The target was an ester cyclase from Pseudonocardiaceae.

Target sequence: MADGGLADFEAVIHPRARNREASHEPADCRGSGPAAFHASALWLRGAFADVRWDTGEAVADGDLVVLHTTMSGRHVGVFVSYDEAGSVESAMPPTGKSFAVTQTHWFRVAEGKVVEHWANRDDLTLAKQLGWVPPSP

Starting minibinder: MILEEREVGETEYEEGDYRYKYRTFVFSFELPDGKIYYTEWEQEHEYDINDPDDDDYYWIIGVEYISKEEFEEKIQ

Every structure and outcome described here was computed, and none was measured in an experiment.

For Y65→K, the predicted outcome was a gain of affinity. The tyrosine, in a binder loop, had only grazed target residues V88 to A91, and the lysine found no lasting partner. Elsewhere, binder F29 picked up target V80 and binder V63 picked up target M92, while binder L31 let go of target Y82. The benefit may therefore have been indirect, and this design became the baseline.

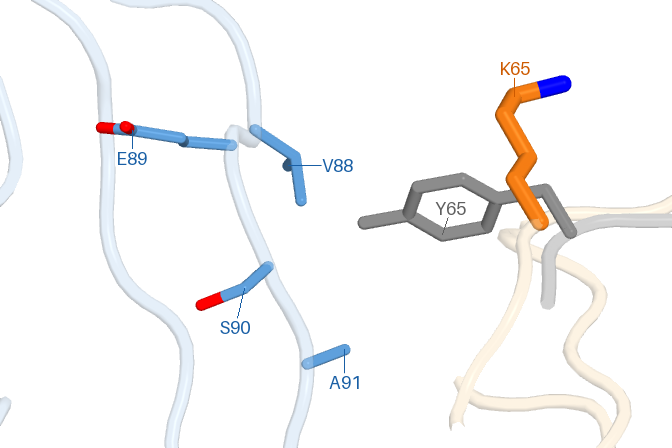
Y65→K, with the old side chain in gray, the new one in orange, and target V88, E89, S90 and A91 in blue. Only one of the repeated predictions is pictured each time, with dashes for its possible hydrogen bonds; the text follows the consensus of the predictions, so the two can differ.

Y37→H/E46→R made the binder superior to the baseline in predicted binding, and both strand 3 mutations were kept. The histidine lay against target V88, as the tyrosine had, and position 46 had no steady partner before or after. Binder K65 gained a hydrogen bond to the V88 backbone, while binder L31 lost target V80. That bond may have helped, but neither mutation could be credited separately.

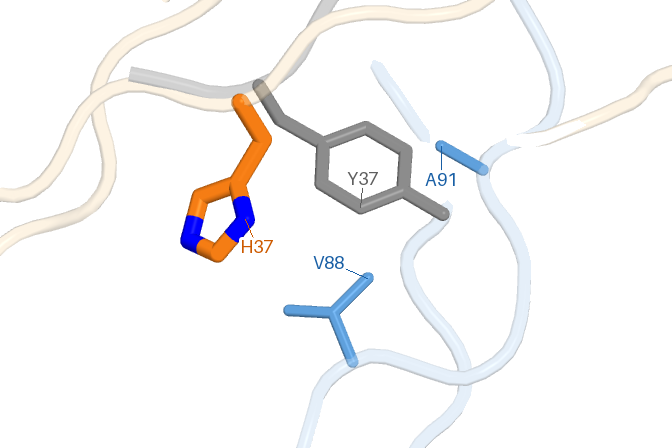
Y37→H beside target V88 and A91.

The bottom line on P32→N was poorer predicted binding. Neither proline nor asparagine engaged the target from this binder loop, so the contacts did not explain the loss. The proline stayed in the baseline.

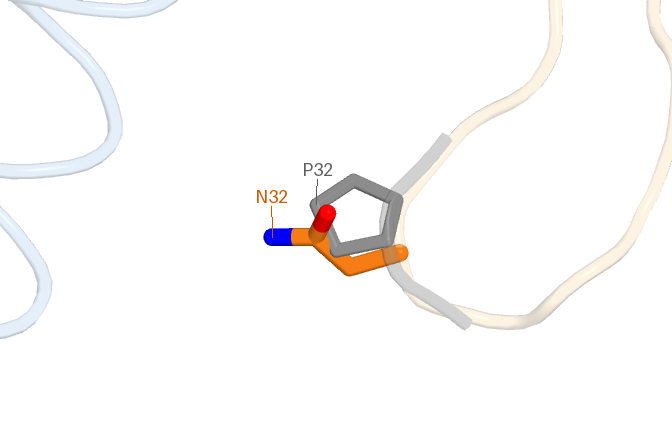
P32→N, with no target residue near enough to be drawn.

L31→K/I60→L greatly weakened modeled binding, and the binder could no longer be placed reliably. In the baseline model, L31 on strand 2 was back against target Y82. Binder I60, on strand 4, sat among target M92, P93 and T95 and shared a main-chain hydrogen bond with target G131. Either a charge beside the aromatic ring or the loss of a β-branched strand residue could have been responsible.

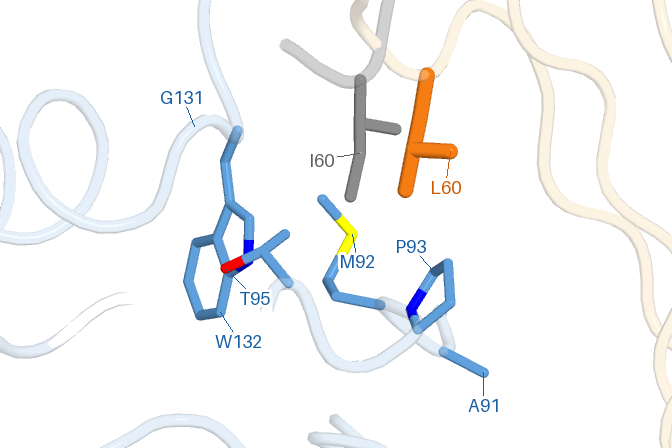
I60→L among target A91, M92, P93, T95, G131 and W132.

According to the prediction, T39→L made the binder much worse at holding the target. On strand 3, leucine rested on target A91, which threonine had only brushed, but binder F29 lost target V80. Since F29 also leaned on A91, the larger side chain may have crowded it.

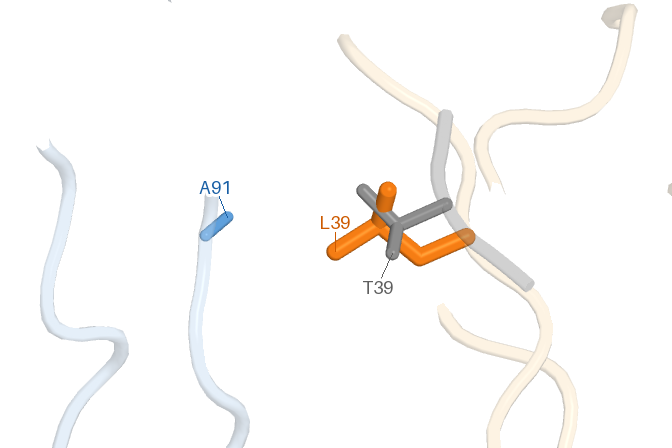
T39→L next to target A91.

The modeled complex suggested that Y58→D tightened binding. On strand 4, the tyrosine had lain along target K97 and hydrogen-bonded to the backbone of target T95. Aspartate instead formed a salt bridge and a backbone hydrogen bond with K97, although binder I60 slipped off T95. Pairing with the lysine's charge apparently outweighed what was lost, and D58 joined the baseline.

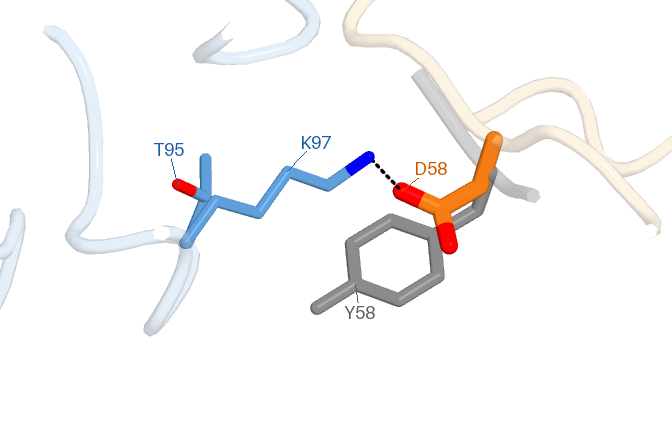
Y58→D with target T95 and K97.

For Y57→A, the prediction was essentially no change in affinity. The strand 4 tyrosine had rested against target P135, which alanine scarcely reached. Aromatic rings often sit well on proline, but this one seemed to contribute little. The baseline kept Y57.

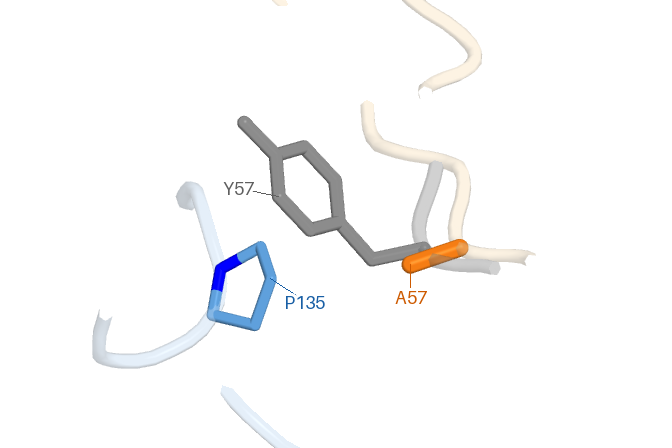
Y57→A near target P135.

F29→M/L31→I/H37→V/D58→E left the binder far inferior to the baseline in predicted binding, with no dependable placement on the target. Binder F29 had covered target V78, V80 and A91, while L31, H37 and D58 had met target Y82, V88 and K97, respectively. Several of the mutations were chemically mild, but reshaping strands 2, 3 and 4 together presumably spoiled the fit.

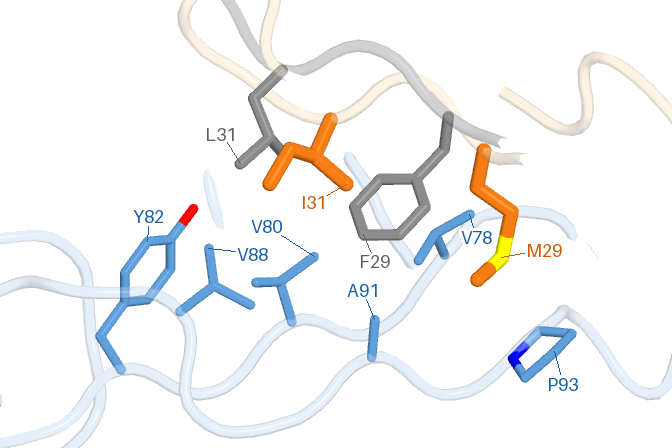
F29→M/L31→I facing target V78, V80, Y82, V88, A91 and P93.

T39→L, tried again with D58 in place, came down to poorer computed binding. This time the leucine, like the threonine, only skimmed target A91, and binder I60 regained target T95. These contacts gave no clear reason for the decline.

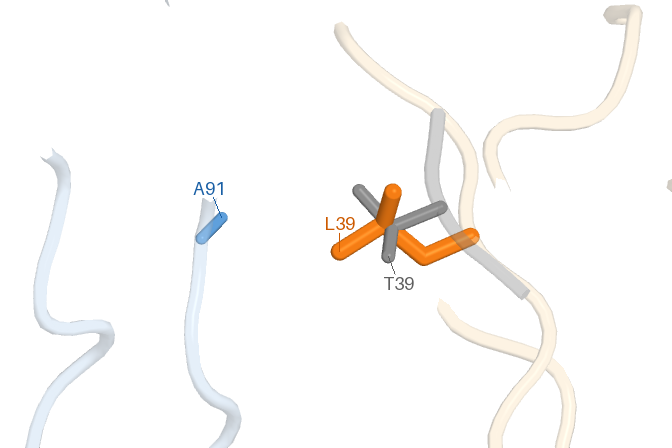
T39→L alongside target A91.

L31→A/D55→P was predicted to weaken binding. Binder L31 had pressed on target Y82, whereas alanine hardly reached either it or target V88. Loop position 55 had no stable contact in either form. The lost hydrophobic packing was a plausible cause, though proline might also have strained the loop.

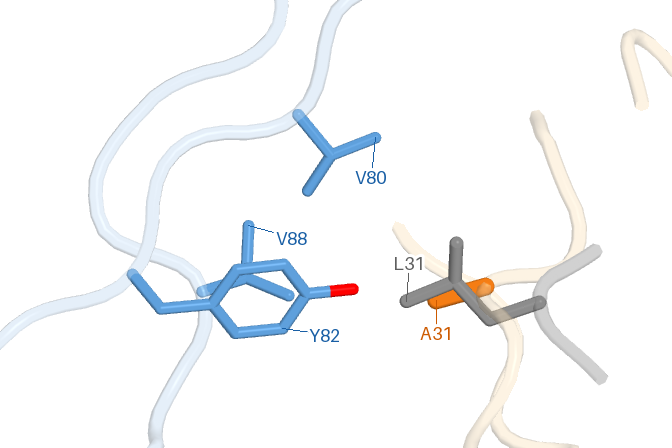
L31→A opposite target V80, Y82 and V88.

By the prediction, F27→M/L31→A/P32→N/T39→L made the binder better at holding the target, and it became the baseline. On strand 2, methionine kept target V78 and traded target P93 for P94, while A31 maintained the contact with target Y82. Binder position 32, previously unengaged, now lay against target P26 and Y82 and made a backbone hydrogen bond to Y82. Binder L39, I60 and V63 settled onto target A91, T95 and P93, respectively.

P32→N and T39→L had each been unfavorable alone, and L31→A had been part of an unfavorable pair, so the mutations seemed to depend on their context. Perhaps the smaller residue at 31 let the loop approach Y82, but no design isolated that effect or the methionine's share.

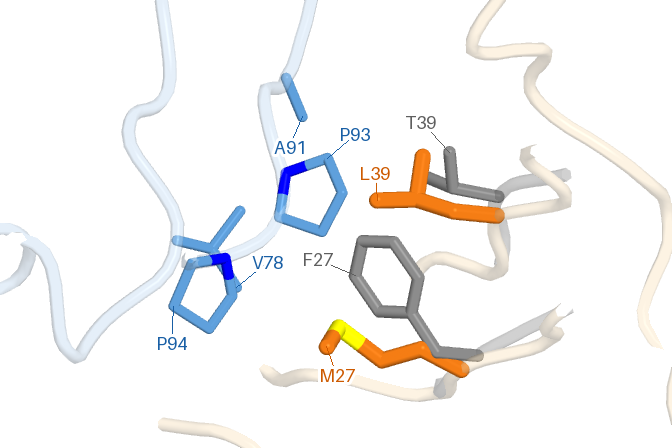
F27→M/T39→L with target V78, A91, P93 and P94.

The modeling suggested that F29→L/A31→I/L39→S/I60→K loosened binding severely, leaving no well-defined complex. The mutations removed the binder's ring over target V78, V80 and A91, added bulk beside target Y82, and put a polar group by A91. They also brought a charge to where I60 had met target M92, P93 and T95. Any of these could have suited so nonpolar a surface poorly.

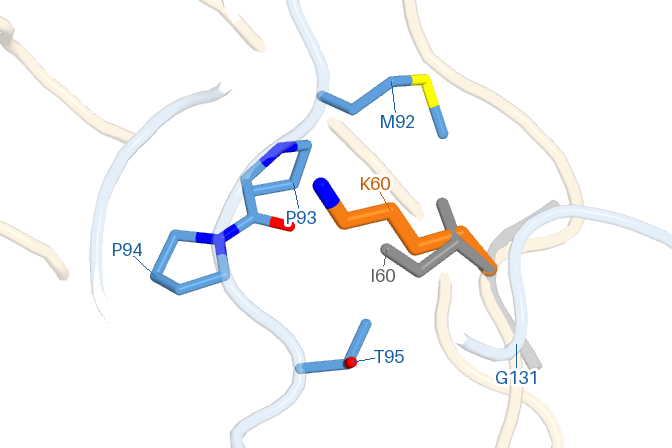
I60→K, laid onto the earlier design's pose, with target M92, P93, P94, T95 and G131.

For F29→V, the predicted result was a loss of affinity. The binder's phenylalanine had spanned target V78, V80 and A91, and valine retained only V78. Valine is hydrophobic and comfortable in a strand, so what it lacked was probably reach.

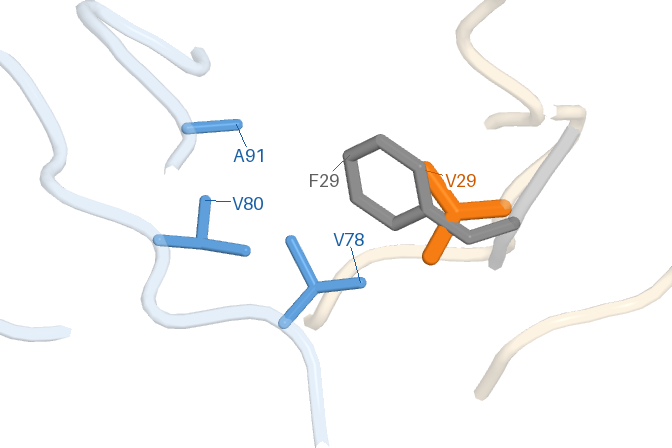
F29→V over target V78, V80 and A91.

I2→F/H37→F/Y57→W/D58→V was expected to bind far less well than the baseline. On strand 1, F2 kept target P94 but gave up target V78. Binder F37 still met target V88, and W57 extended from target P135 to P134. Binder V58 had a backbone hydrogen bond to target K97 but could not keep the salt bridge. Meanwhile, binder M27 gained target P93 and binder A31 lost target Y82. The added aromatic bulk apparently failed to repay these losses.

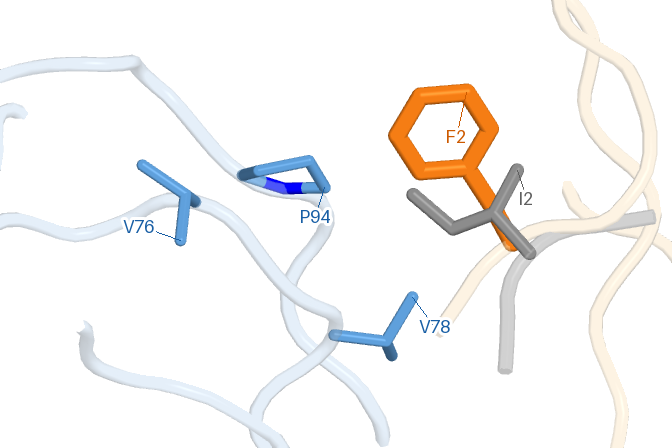
I2→F near target V76, V78 and P94.

The verdict on F29→Y/A31→V/D33→Y/Y57→H was poorer predicted binding. Binder Y29 lost target V80, V31 shifted from target Y82 to V80, and H57 no longer held target P135. Loop residue 33, once fleetingly near target Y82 and G86 to V88, now only grazed target D28. Binder N32 also lost its packing on target P26 and Y82 and its hydrogen bond, which made release of that loop a plausible explanation.

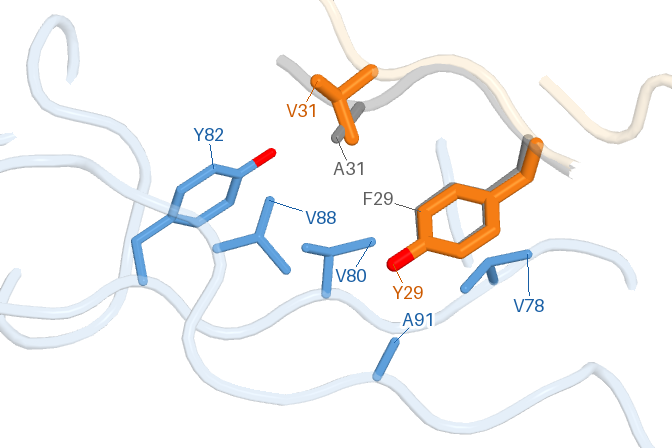
F29→Y/A31→V against target V78, V80, Y82, V88 and A91.

V63→L left computed binding about unchanged. Both side chains reached target M92 and P93 from the binder loop, although with leucine present, binder I60 lost M92. The site seemed to tolerate the extra carbon without profiting from it, and V63 stayed.

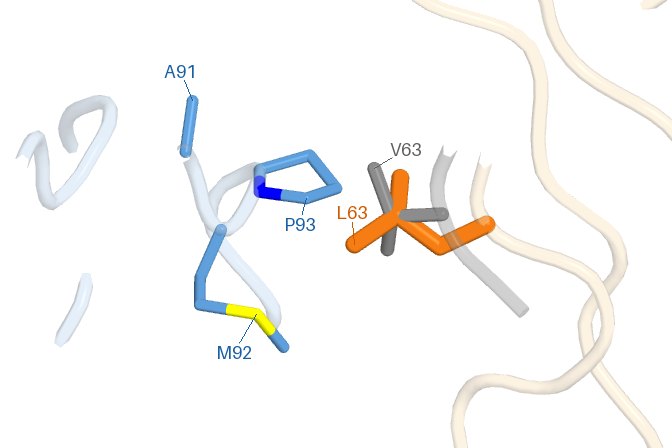
V63→L beside target A91, M92 and P93.

According to the prediction, F29→Y alone made the binder no better or worse at holding the target. Tyrosine retained target V78 and V80 but not A91, and binder K65 lost its hydrogen bond to target V88. The ring apparently did enough, which suggested that the earlier loss involving Y29 depended on the accompanying mutations. The baseline kept F29.

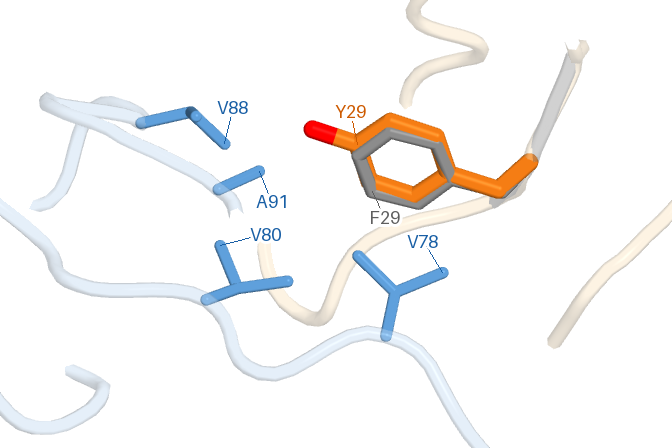
F29→Y with target V78, V80, V88 and A91.

The best design overall carried F27→M/L31→A/P32→N/Y37→H/T39→L/E46→R/Y58→D/Y65→K. It was predicted to bind far better than the starting minibinder, with a confidently modeled interface.

Final sequence: MILEEREVGETEYEEGDYRYKYRTFVMSFEANDGKIHYLEWEQEHRYDINDPDDDDYDWIIGVEKISKEEFEEKIQ

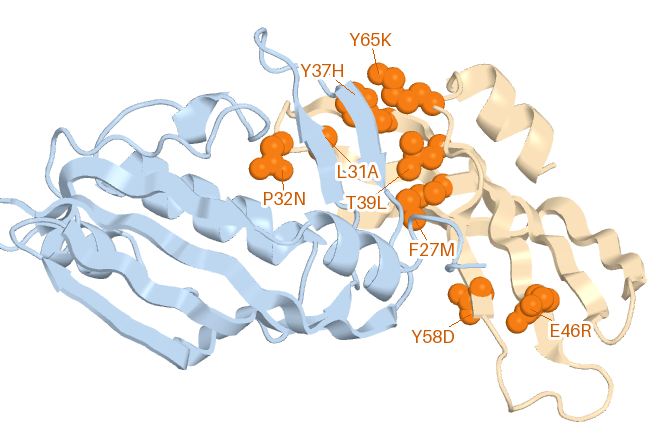
The final complex, with the target in pale blue, the binder in pale orange, and side chains that differ from the start as orange spheres.

The predictions favored a binder that laid mostly nonpolar side chains over target V78, V80 and A91 to P94. Binder position 29 did best with an aromatic ring, either phenylalanine or tyrosine, supported by I2, M27, L39, W41 and a valine or leucine at 63. Binder I60 combined packing with a main-chain bond to target G131, and W59 covered G131 and target V133 to P135. Their importance was inferred mainly from contacts, since W59 was never mutated and I60 never alone.

Among polar contacts, the clearest preference was for aspartate at binder position 58, opposite target K97. Binder H37 and K65 engaged target V88, while A31 and N32 worked against target Y82 when introduced together with M27 and L39. The ring at binder position 57 appeared dispensable.

The predictions argued against shrinking F29 to valine and against introducing N32 or L39 alone. Combinations that put lysine at binder position 31 or 60, or replaced D58, fared especially badly, although those losses could not be assigned to any single mutation.